# Editing an antibody Fv against a Stage 0 sporulation protein A homolog

An arginine on a target helix lies at the heart of this site, met by both chains of the starting antibody Fv. The target is a bacterial Stage 0 sporulation protein A homolog.

Target sequence: MEKKVLRILAIDDEEGVLTLLKFRLGKFGHEVITSNNGIDGIRKARMFEPDLILLDLVMPGMSGFRVCELLKSYKKTKDIPIFIFTALDRLEDVERAFEKGADDYIVKPFEVVTINNTIENKFSMFIEKAEYKADFQERRRETSEE

Starting Fv: VH: QVQLVQSGAEVKKPGASVKVSCKASGYTFTDLFIHWVRQAPGQGLEYMGWILAEDGVTNYAQKFQGRVTMTRDTSISTVYMEVRRLRSDDTAVYYCATENPRLDVWGQGTLVTVSS VL: DIVMTQSPSSLSASVGDRVTITCRASQNIIKNVHWYQHEPGKAPKLLIYAASRLQGGVTSRFSGSGSGTDFTLTISTLQPEDFATYYCLQVLEFPLTFGGGTKVDIK

Predicted structure:
Amino acid sequence: MEKKVLRILAIDDEEGVLTLLKFRLGKFGHEVITSNNGIDGIRKARMFEPDLILLDLVMPGMSGFRVCELLKSYKKTKDIPIFIFTALDRLEDVERAFEKGADDYIVKPFEVVTINNTIENKFSMFIEKAEYKADFQERRRETSEE
Amino acid sequence: QVQLVQSGAEVKKPGASVKVSCKASGYTFTDLFIHWVRQAPGQGLEYMGWILAEDGVTNYAQKFQGRVTMTRDTSISTVYMEVRRLRSDDTAVYYCATENPRLDVWGQGTLVTVSS
Amino acid sequence: DIVMTQSPSSLSASVGDRVTITCRASQNIIKNVHWYQHEPGKAPKLLIYAASRLQGGVTSRFSGSGSGTDFTLTISTLQPEDFATYYCLQVLEFPLTFGGGTKVDIK
């Protein structure tokens, strides 16, 4: 039996959020690496090559918008899905983050009991979209070669 | 294949500054994290910090915060590490090393001697 | 900062001996440790990365093991070129931190 174990990088200046994510997602077998700031997060994304990045947008120092923009500009990290955390009253930030390349969002506060399922479902949807997009492009290529 | 070549040995007096260069070749410079590590005589290796070559983002170990500045010049694929207000206990061999994605390629080292 | 406690600080060994060096991290670092060989006057050389993975071009006499907080470097059959100082380095948390080193001397 093959269980999908994700390598997850969580970037958030709130240590309580990081501790919670590490504990909760770790219970489901995921390898969770945390960073409490954007600069450290950039190195960890590059060095650990995570399957998924969870990114808070509002942080002191380097903002999550800048982190997202930079990670999506690097060859080694541009394809890693980035799910942002945002408060309900900051939905305009979601649009900005997507313009910078973010792939999904999670509203804070989140429910501890369900957060792992939420993340896994969004990751699965991301993978499905990526596979559909690749298949569509392959069909267009085959058609133009005719 | 990344190769790192550092500037030559320096002798400085206490209170002066030193700027060591580290030139990268054989790879895309902007992909590199460049770390700096030193070794004082008779001591182990001591980590100093890193610079990302592409945009100049830096991170300094607390011991060196405020005394060390790392910069880069992308036009010549070179990073620089400057230590200010040198003390005798800054006498060491200073190494640059690449991380892409492992810390595997190191420069030859630069001896900096601080003596009156 | 994560403290890497490396032991022994020195050892004497003969060619052909099996050598074991350990590092203990002050907190869980999973497998985020590298091992280096260092001779004075030369650049440090990466031997093992991610606790157990052999760097390309490095002889299989070197091996690494461990996870969490306890890590081991093993030299299965010591050769004359292996007399050097060895360091572990944790690469999970900034600042990166070295163990104190293990000097391997000829007996």

All structures and effects here are computed, with each outcome resting on how a predictive model rates the interface rather than on an experiment. Binder residues carry H: (heavy) or L: (light), while target residues, such as that arginine, R43, have no prefix. Numbering is sequential along each chain and follows no antibody scheme. Each variant is built on the template, the best design so far.

## 1. H:W50L and H:N59V

In CDR-H2, H:W50 rests against I39 and R43, and H:N59 against I39. Replacing both is predicted to weaken binding greatly. The variant cannot be placed reliably on the target. Leucine may be too small to replace the broad indole ring, but the two edits are not separated.

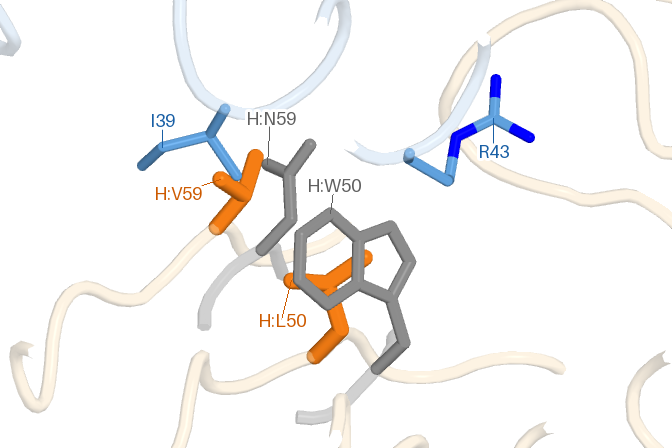
H:W50L and H:N59V beside I39 and R43, with old side chains gray, new ones orange and target residues blue. Dashes in these pictures mark polar contacts in a single prediction; the text counts only contacts that most of the models share.

## 2. H:E99A and L:L96V

Both edits shorten neighbors of R43: H:E99 in CDR-H3 forms a salt bridge with it, and L:L96 in CDR-L3 lies against it. The calculation strongly disfavors the pair. No trustworthy pose emerges, possibly because the arginine loses a countercharge and a nonpolar support at once.

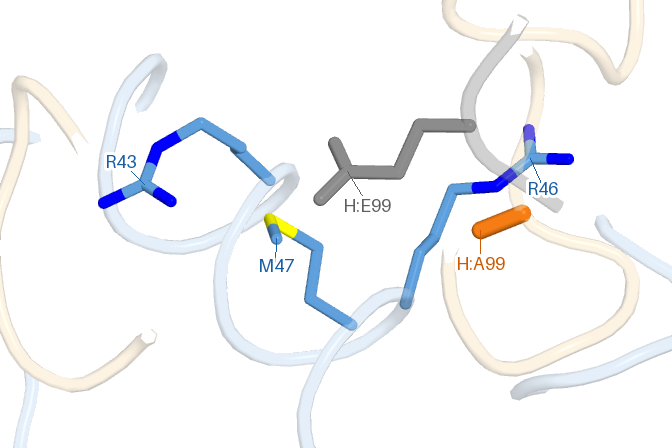
H:E99A with R43, R46 and M47.

## 3. L:L92V

L:L92 in CDR-L3 covers the hydrophobic pair I33 and F48. With valine there, the modelled interaction gets much weaker. The pose is too uncertain to read, but a shorter, beta-branched side chain probably cannot reach this patch.

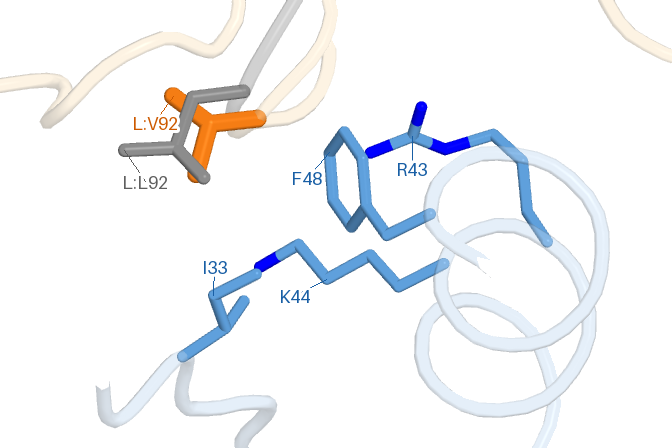
L:L92V with I33, R43, K44 and F48.

## 4. H:P101D and L:K31I

H:P101 in CDR-H3 only grazes R46, M47, E49 and K76, while L:K31 in CDR-L1 has no lasting target contact. The edits are predicted to strengthen binding, and both enter the template.

H:D101 just brushes M47, and L:I31 still has no steady partner. Elsewhere H:F33 gains contact with M47 and H:L52 with R46, while H:N100 loses its hydrogen bond to K76. The contacts offer no clear explanation, though both edits make the binder more negative, which may suit a site rich in arginine and lysine.

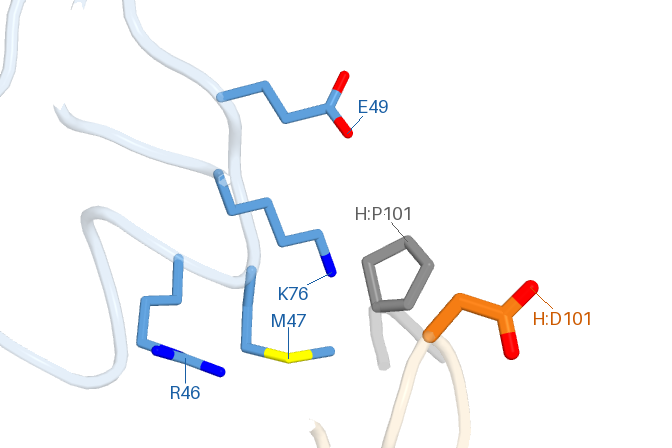
H:P101D with R46, M47, E49 and K76.

## 5. L:N32Y

L:N32 in CDR-L1 sits against F48. Tyrosine here is predicted to be advantageous and is carried forward. It keeps F48, adds I33, and hydrogen bonds to R7 and E31, although H:F33 loses its M47 contact. The gain probably comes from matching a mixed surface: the ring covers hydrophobic residues while the hydroxyl reaches charged ones on the target's strands.

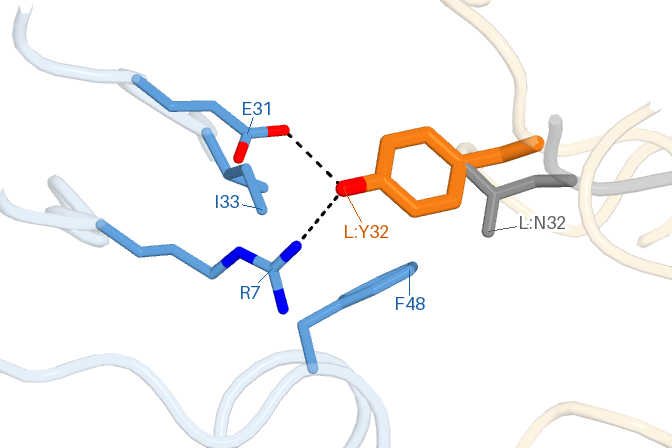
L:N32Y with R7, E31, I33 and F48.

## 6. H:L52F and H:V57T

In CDR-H2, H:L52 leans on Y74, and H:V57 lightly contacts L70 and Y74. The pair is predicted to be tolerated, with no real gain, so the template stands.

The pose shifts, bringing H:F52 onto I39 and I42 and H:T57 onto I39. H:F33 trades R46 for I39 and I42, and Y74 exchanges H:E54 and H:D55 for H:D31. Gains and losses seem to cancel.

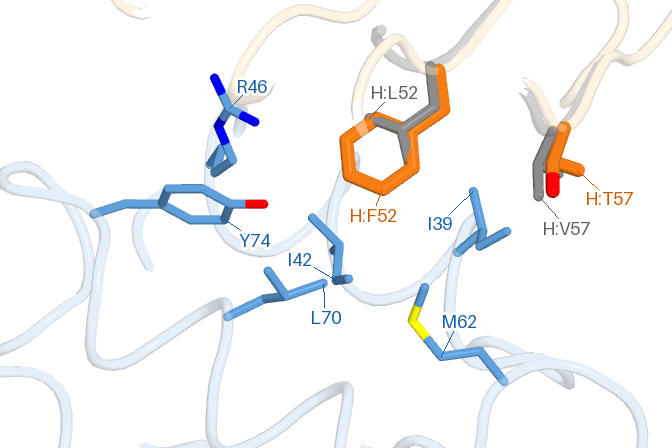
H:L52F and H:V57T near I39, I42, L70 and Y74, with the old binder laid onto the new pose.

## 7. H:L52E and H:N100R

Charges replace H:L52, which contacts Y74, and H:N100 in CDR-H3, which skims M47. Predicted binding weakens sharply. H:E52 contacts and hydrogen bonds to Y74, but H:D55 loses its own hold on that residue, and H:R100 ends up near K76. Repulsion between those positive charges is a plausible cost, and the new hydrogen bond merely replaces an old one.

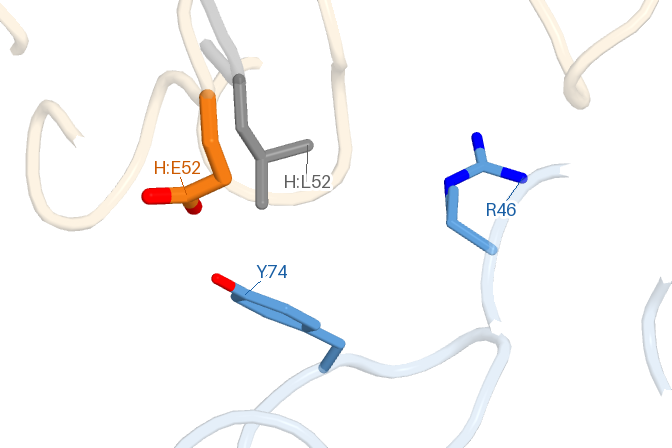
H:L52E with R46 and Y74.

## 8. H:N100M and L:L92Y

H:N100 has only a glancing contact with M47, whereas L:L92 touches F48 and makes a backbone hydrogen bond to R43. This combination is predicted to be highly damaging. No dependable pose is found. Tyrosine may be too bulky for the leucine's place, though the methionine could also contribute.

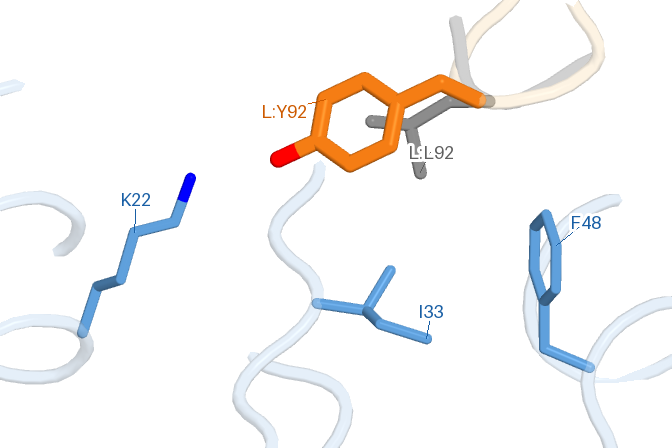
L:L92Y near K22, I33 and F48, with the variant laid onto the template's pose.

## 9. H:N59L and L:F94Y

H:N59 lies against I39, and L:F94 in CDR-L3 against R43. The modelled interaction becomes far weaker with these edits. The binder's placement is uncertain, so contacts cannot show whether the lost amide or the added hydroxyl matters more.

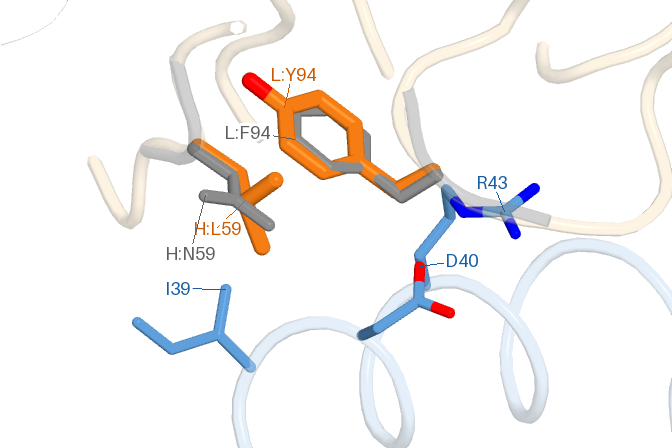
L:F94Y and H:N59L near I39, D40 and R43, with the variant laid onto the template's pose.

## 10. H:F33I and H:R102V

H:F33 in CDR-H1 lies along R43 and R46, while H:R102 in CDR-H3 has no consistent target partner. Predicted binding is essentially unchanged, and neither edit is kept. H:I33 only just reaches R43, and H:V102 stays out of steady contact, which suggests that the aromatic ring at H:33 is dispensable.

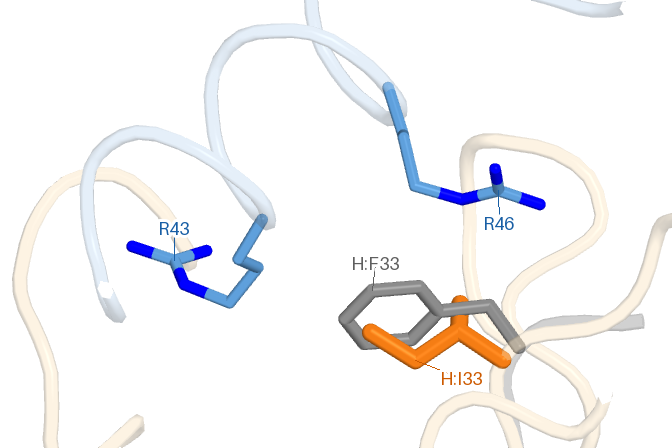
H:F33I with R43 and R46.

## 11. L:L92M and L:E93D

L:L92 contacts F48 and R43, and its neighbor L:E93 forms a salt bridge with K44 while sitting close to the like-charged D40. The calculation neither favors nor disfavors the variant, and the template is retained.

L:M92 touches I33 and makes backbone hydrogen bonds to R43 and K44. L:D93 keeps both charge relationships, and L:F94 gains a backbone hydrogen bond to D40. A flexible hydrophobic residue followed by an acid apparently preserves the chemistry this loop needs.

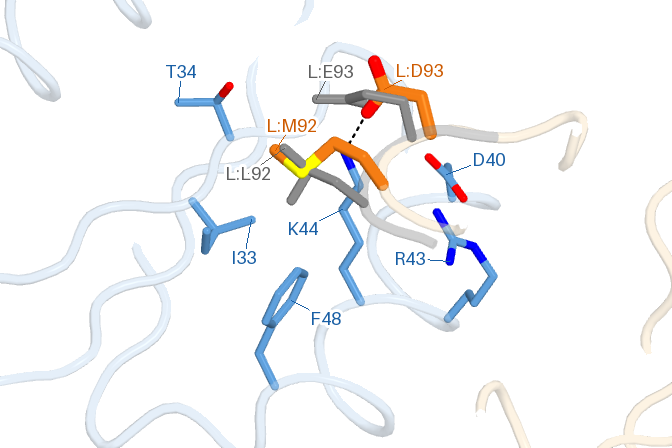
L:L92M and L:E93D with I33, D40, R43, K44 and F48.

## 12. H:L32Y and L:F94R

H:L32 in CDR-H1 brushes R46, and L:F94 flanks R43. Together the edits are strongly disfavored by the calculation. L:R94 forms a salt bridge with D40, and H:Y32 grazes R46 and Y74, but the pose shifts. H:W50 loses R43, H:F33 loses R46 and H:L52 loses Y74. The salt bridge and other new contacts seemingly cannot repay the disturbed packing.

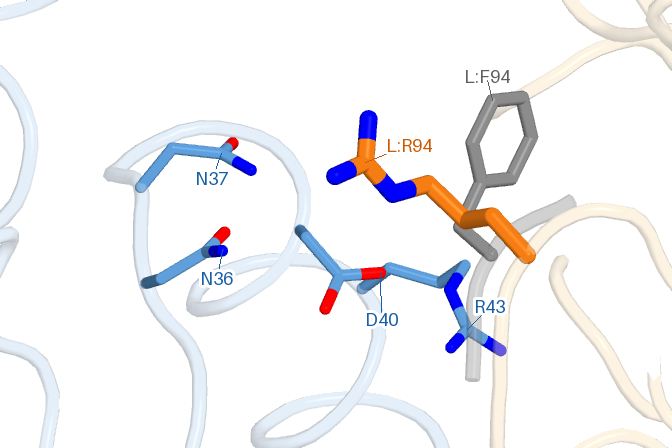
L:F94R with N36, N37, D40 and R43.

## 13. H:F33L and H:V57I

H:F33 contacts R43 and R46, while H:V57 sits at the edge of L70 and Y74. The modelled interaction gets stronger, and this variant becomes the template.

H:L33 nestles against R43 and M47, and H:I57 makes light contact with I39, I42, M62, L70 and Y74. Leucine may fit better beside M47, and isoleucine may fill more of a hydrophobic hollow, but neither edit can be credited alone.

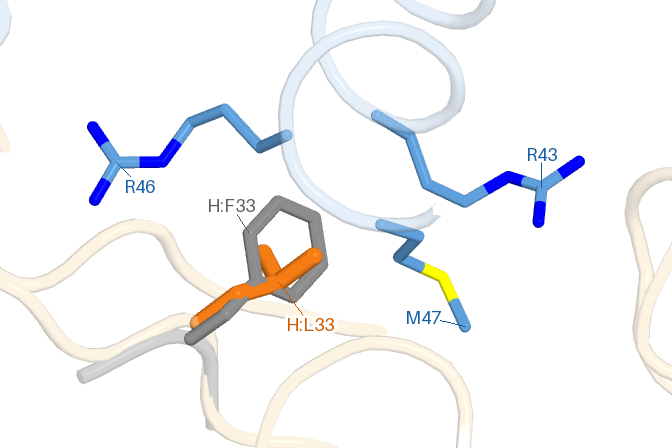
H:F33L with R43, R46 and M47.

## 14. L:F94L and L:L96F

L:F94 and L:L96 both press against R43, and these edits swap their side chains. The swap is predicted to weaken binding. Both new residues still touch R43, but H:N59 loses I39. With composition unchanged, the position of the ring around the arginine appears to matter.

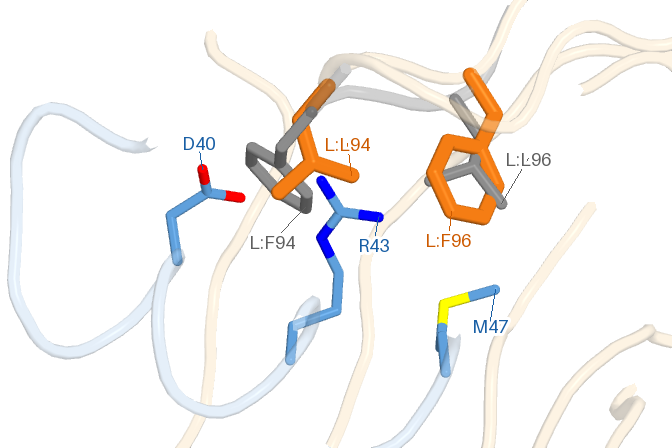
L:F94L and L:L96F with D40, R43 and M47.

## 15. H:I57L and H:N59W

H:I57 loosely borders I39, I42, M62, L70 and Y74, and H:N59 meets I39. A large loss of binding is predicted for this pair. H:L57 settles on I42 and H:W59 on I39, while L:L96 parts from R43. The bulky tryptophan might nudge the Fv away from the arginine, but so modest a change in contacts does not fully explain the drop.

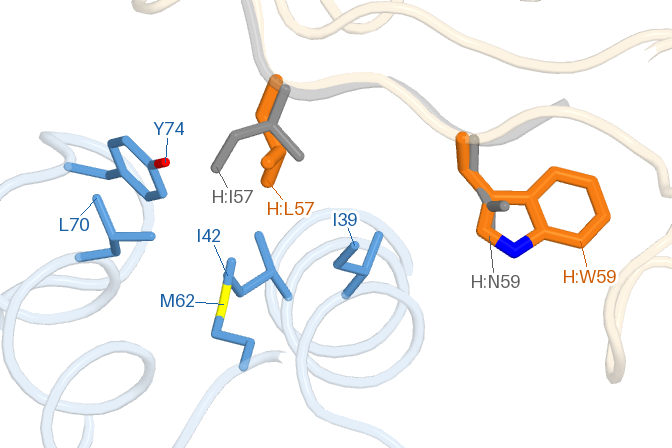
H:I57L and H:N59W with I39, I42, M62, L70 and Y74.

## 16. H:H35T and L:L92V

H:H35 in CDR-H1 rests on M47, and L:L92 covers I33 and F48 while making a backbone hydrogen bond to R43. The edits are predicted to be severely damaging.

H:T35 has no stable target contact. L:V92 makes backbone hydrogen bonds to R43 and K44 but leaves the hydrophobic patch. New polar contacts, including a salt bridge from H:D101 to R43, apparently cannot replace the lost packing. Variant 3 suggests that the valine alone could account for the result.

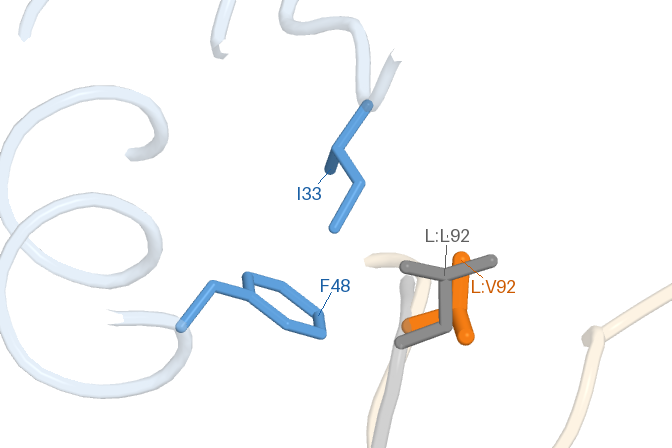
L:L92V with I33 and F48.

## The resulting design

The best design is variant 13, which carries H:F33L, H:V57I, H:P101D, L:K31I and L:N32Y. Its predicted binding is far stronger than that of the starting Fv, and its interface is modelled with confidence.

Final sequence: VH: QVQLVQSGAEVKKPGASVKVSCKASGYTFTDLLIHWVRQAPGQGLEYMGWILAEDGITNYAQKFQGRVTMTRDTSISTVYMEVRRLRSDDTAVYYCATENDRLDVWGQGTLVTVSS VL: DIVMTQSPSSLSASVGDRVTITCRASQNIIIYVHWYQHEPGKAPKLLIYAASRLQGGVTSRFSGSGSGTDFTLTISTLQPEDFATYYCLQVLEFPLTFGGGTKVDIK

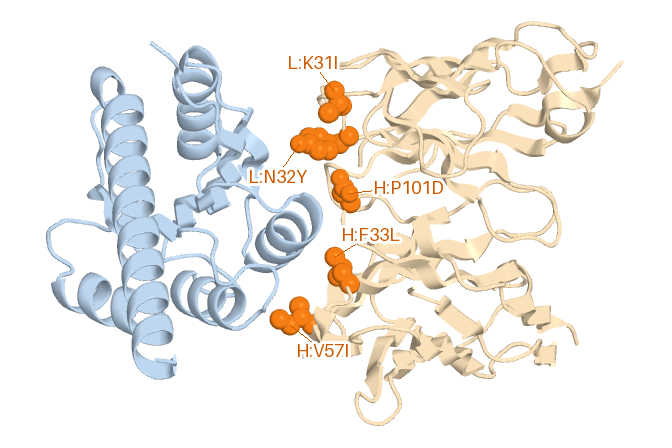
The whole final complex, with the target pale blue, the binder pale orange and side chains that differ from the start as orange spheres.

## What this target wants from a binder

The predictions favor surrounding R43 with aromatic and aliphatic side chains, here H:L33, H:W50, L:F94 and L:L96, supported by backbone hydrogen bonds from L:V91 and L:L92. At I33 and F48 they favor a hydrophobic residue with enough reach at L:92, either leucine or, in one paired variant, methionine. Tyrosine at L:32, which also reaches R7 and E31, gives the only gain traced to a single edit.

Around this core, the favored design places an acid at L:93 near K44, H:H35 and H:D101 against M47, and H:L52 and H:D55 against Y74. Aliphatic residues at H:33 and H:57 and a more negative overall charge appear helpful, though both lessons come from paired edits.

The predictions argue most directly against valine at L:92. With less certainty about the individual edits, they also discourage replacing H:W50, H:N59, H:E99 or L:F94, putting tyrosine at L:92, and placing a positive charge near K76. They do not reward a new salt bridge that comes at the expense of established packing.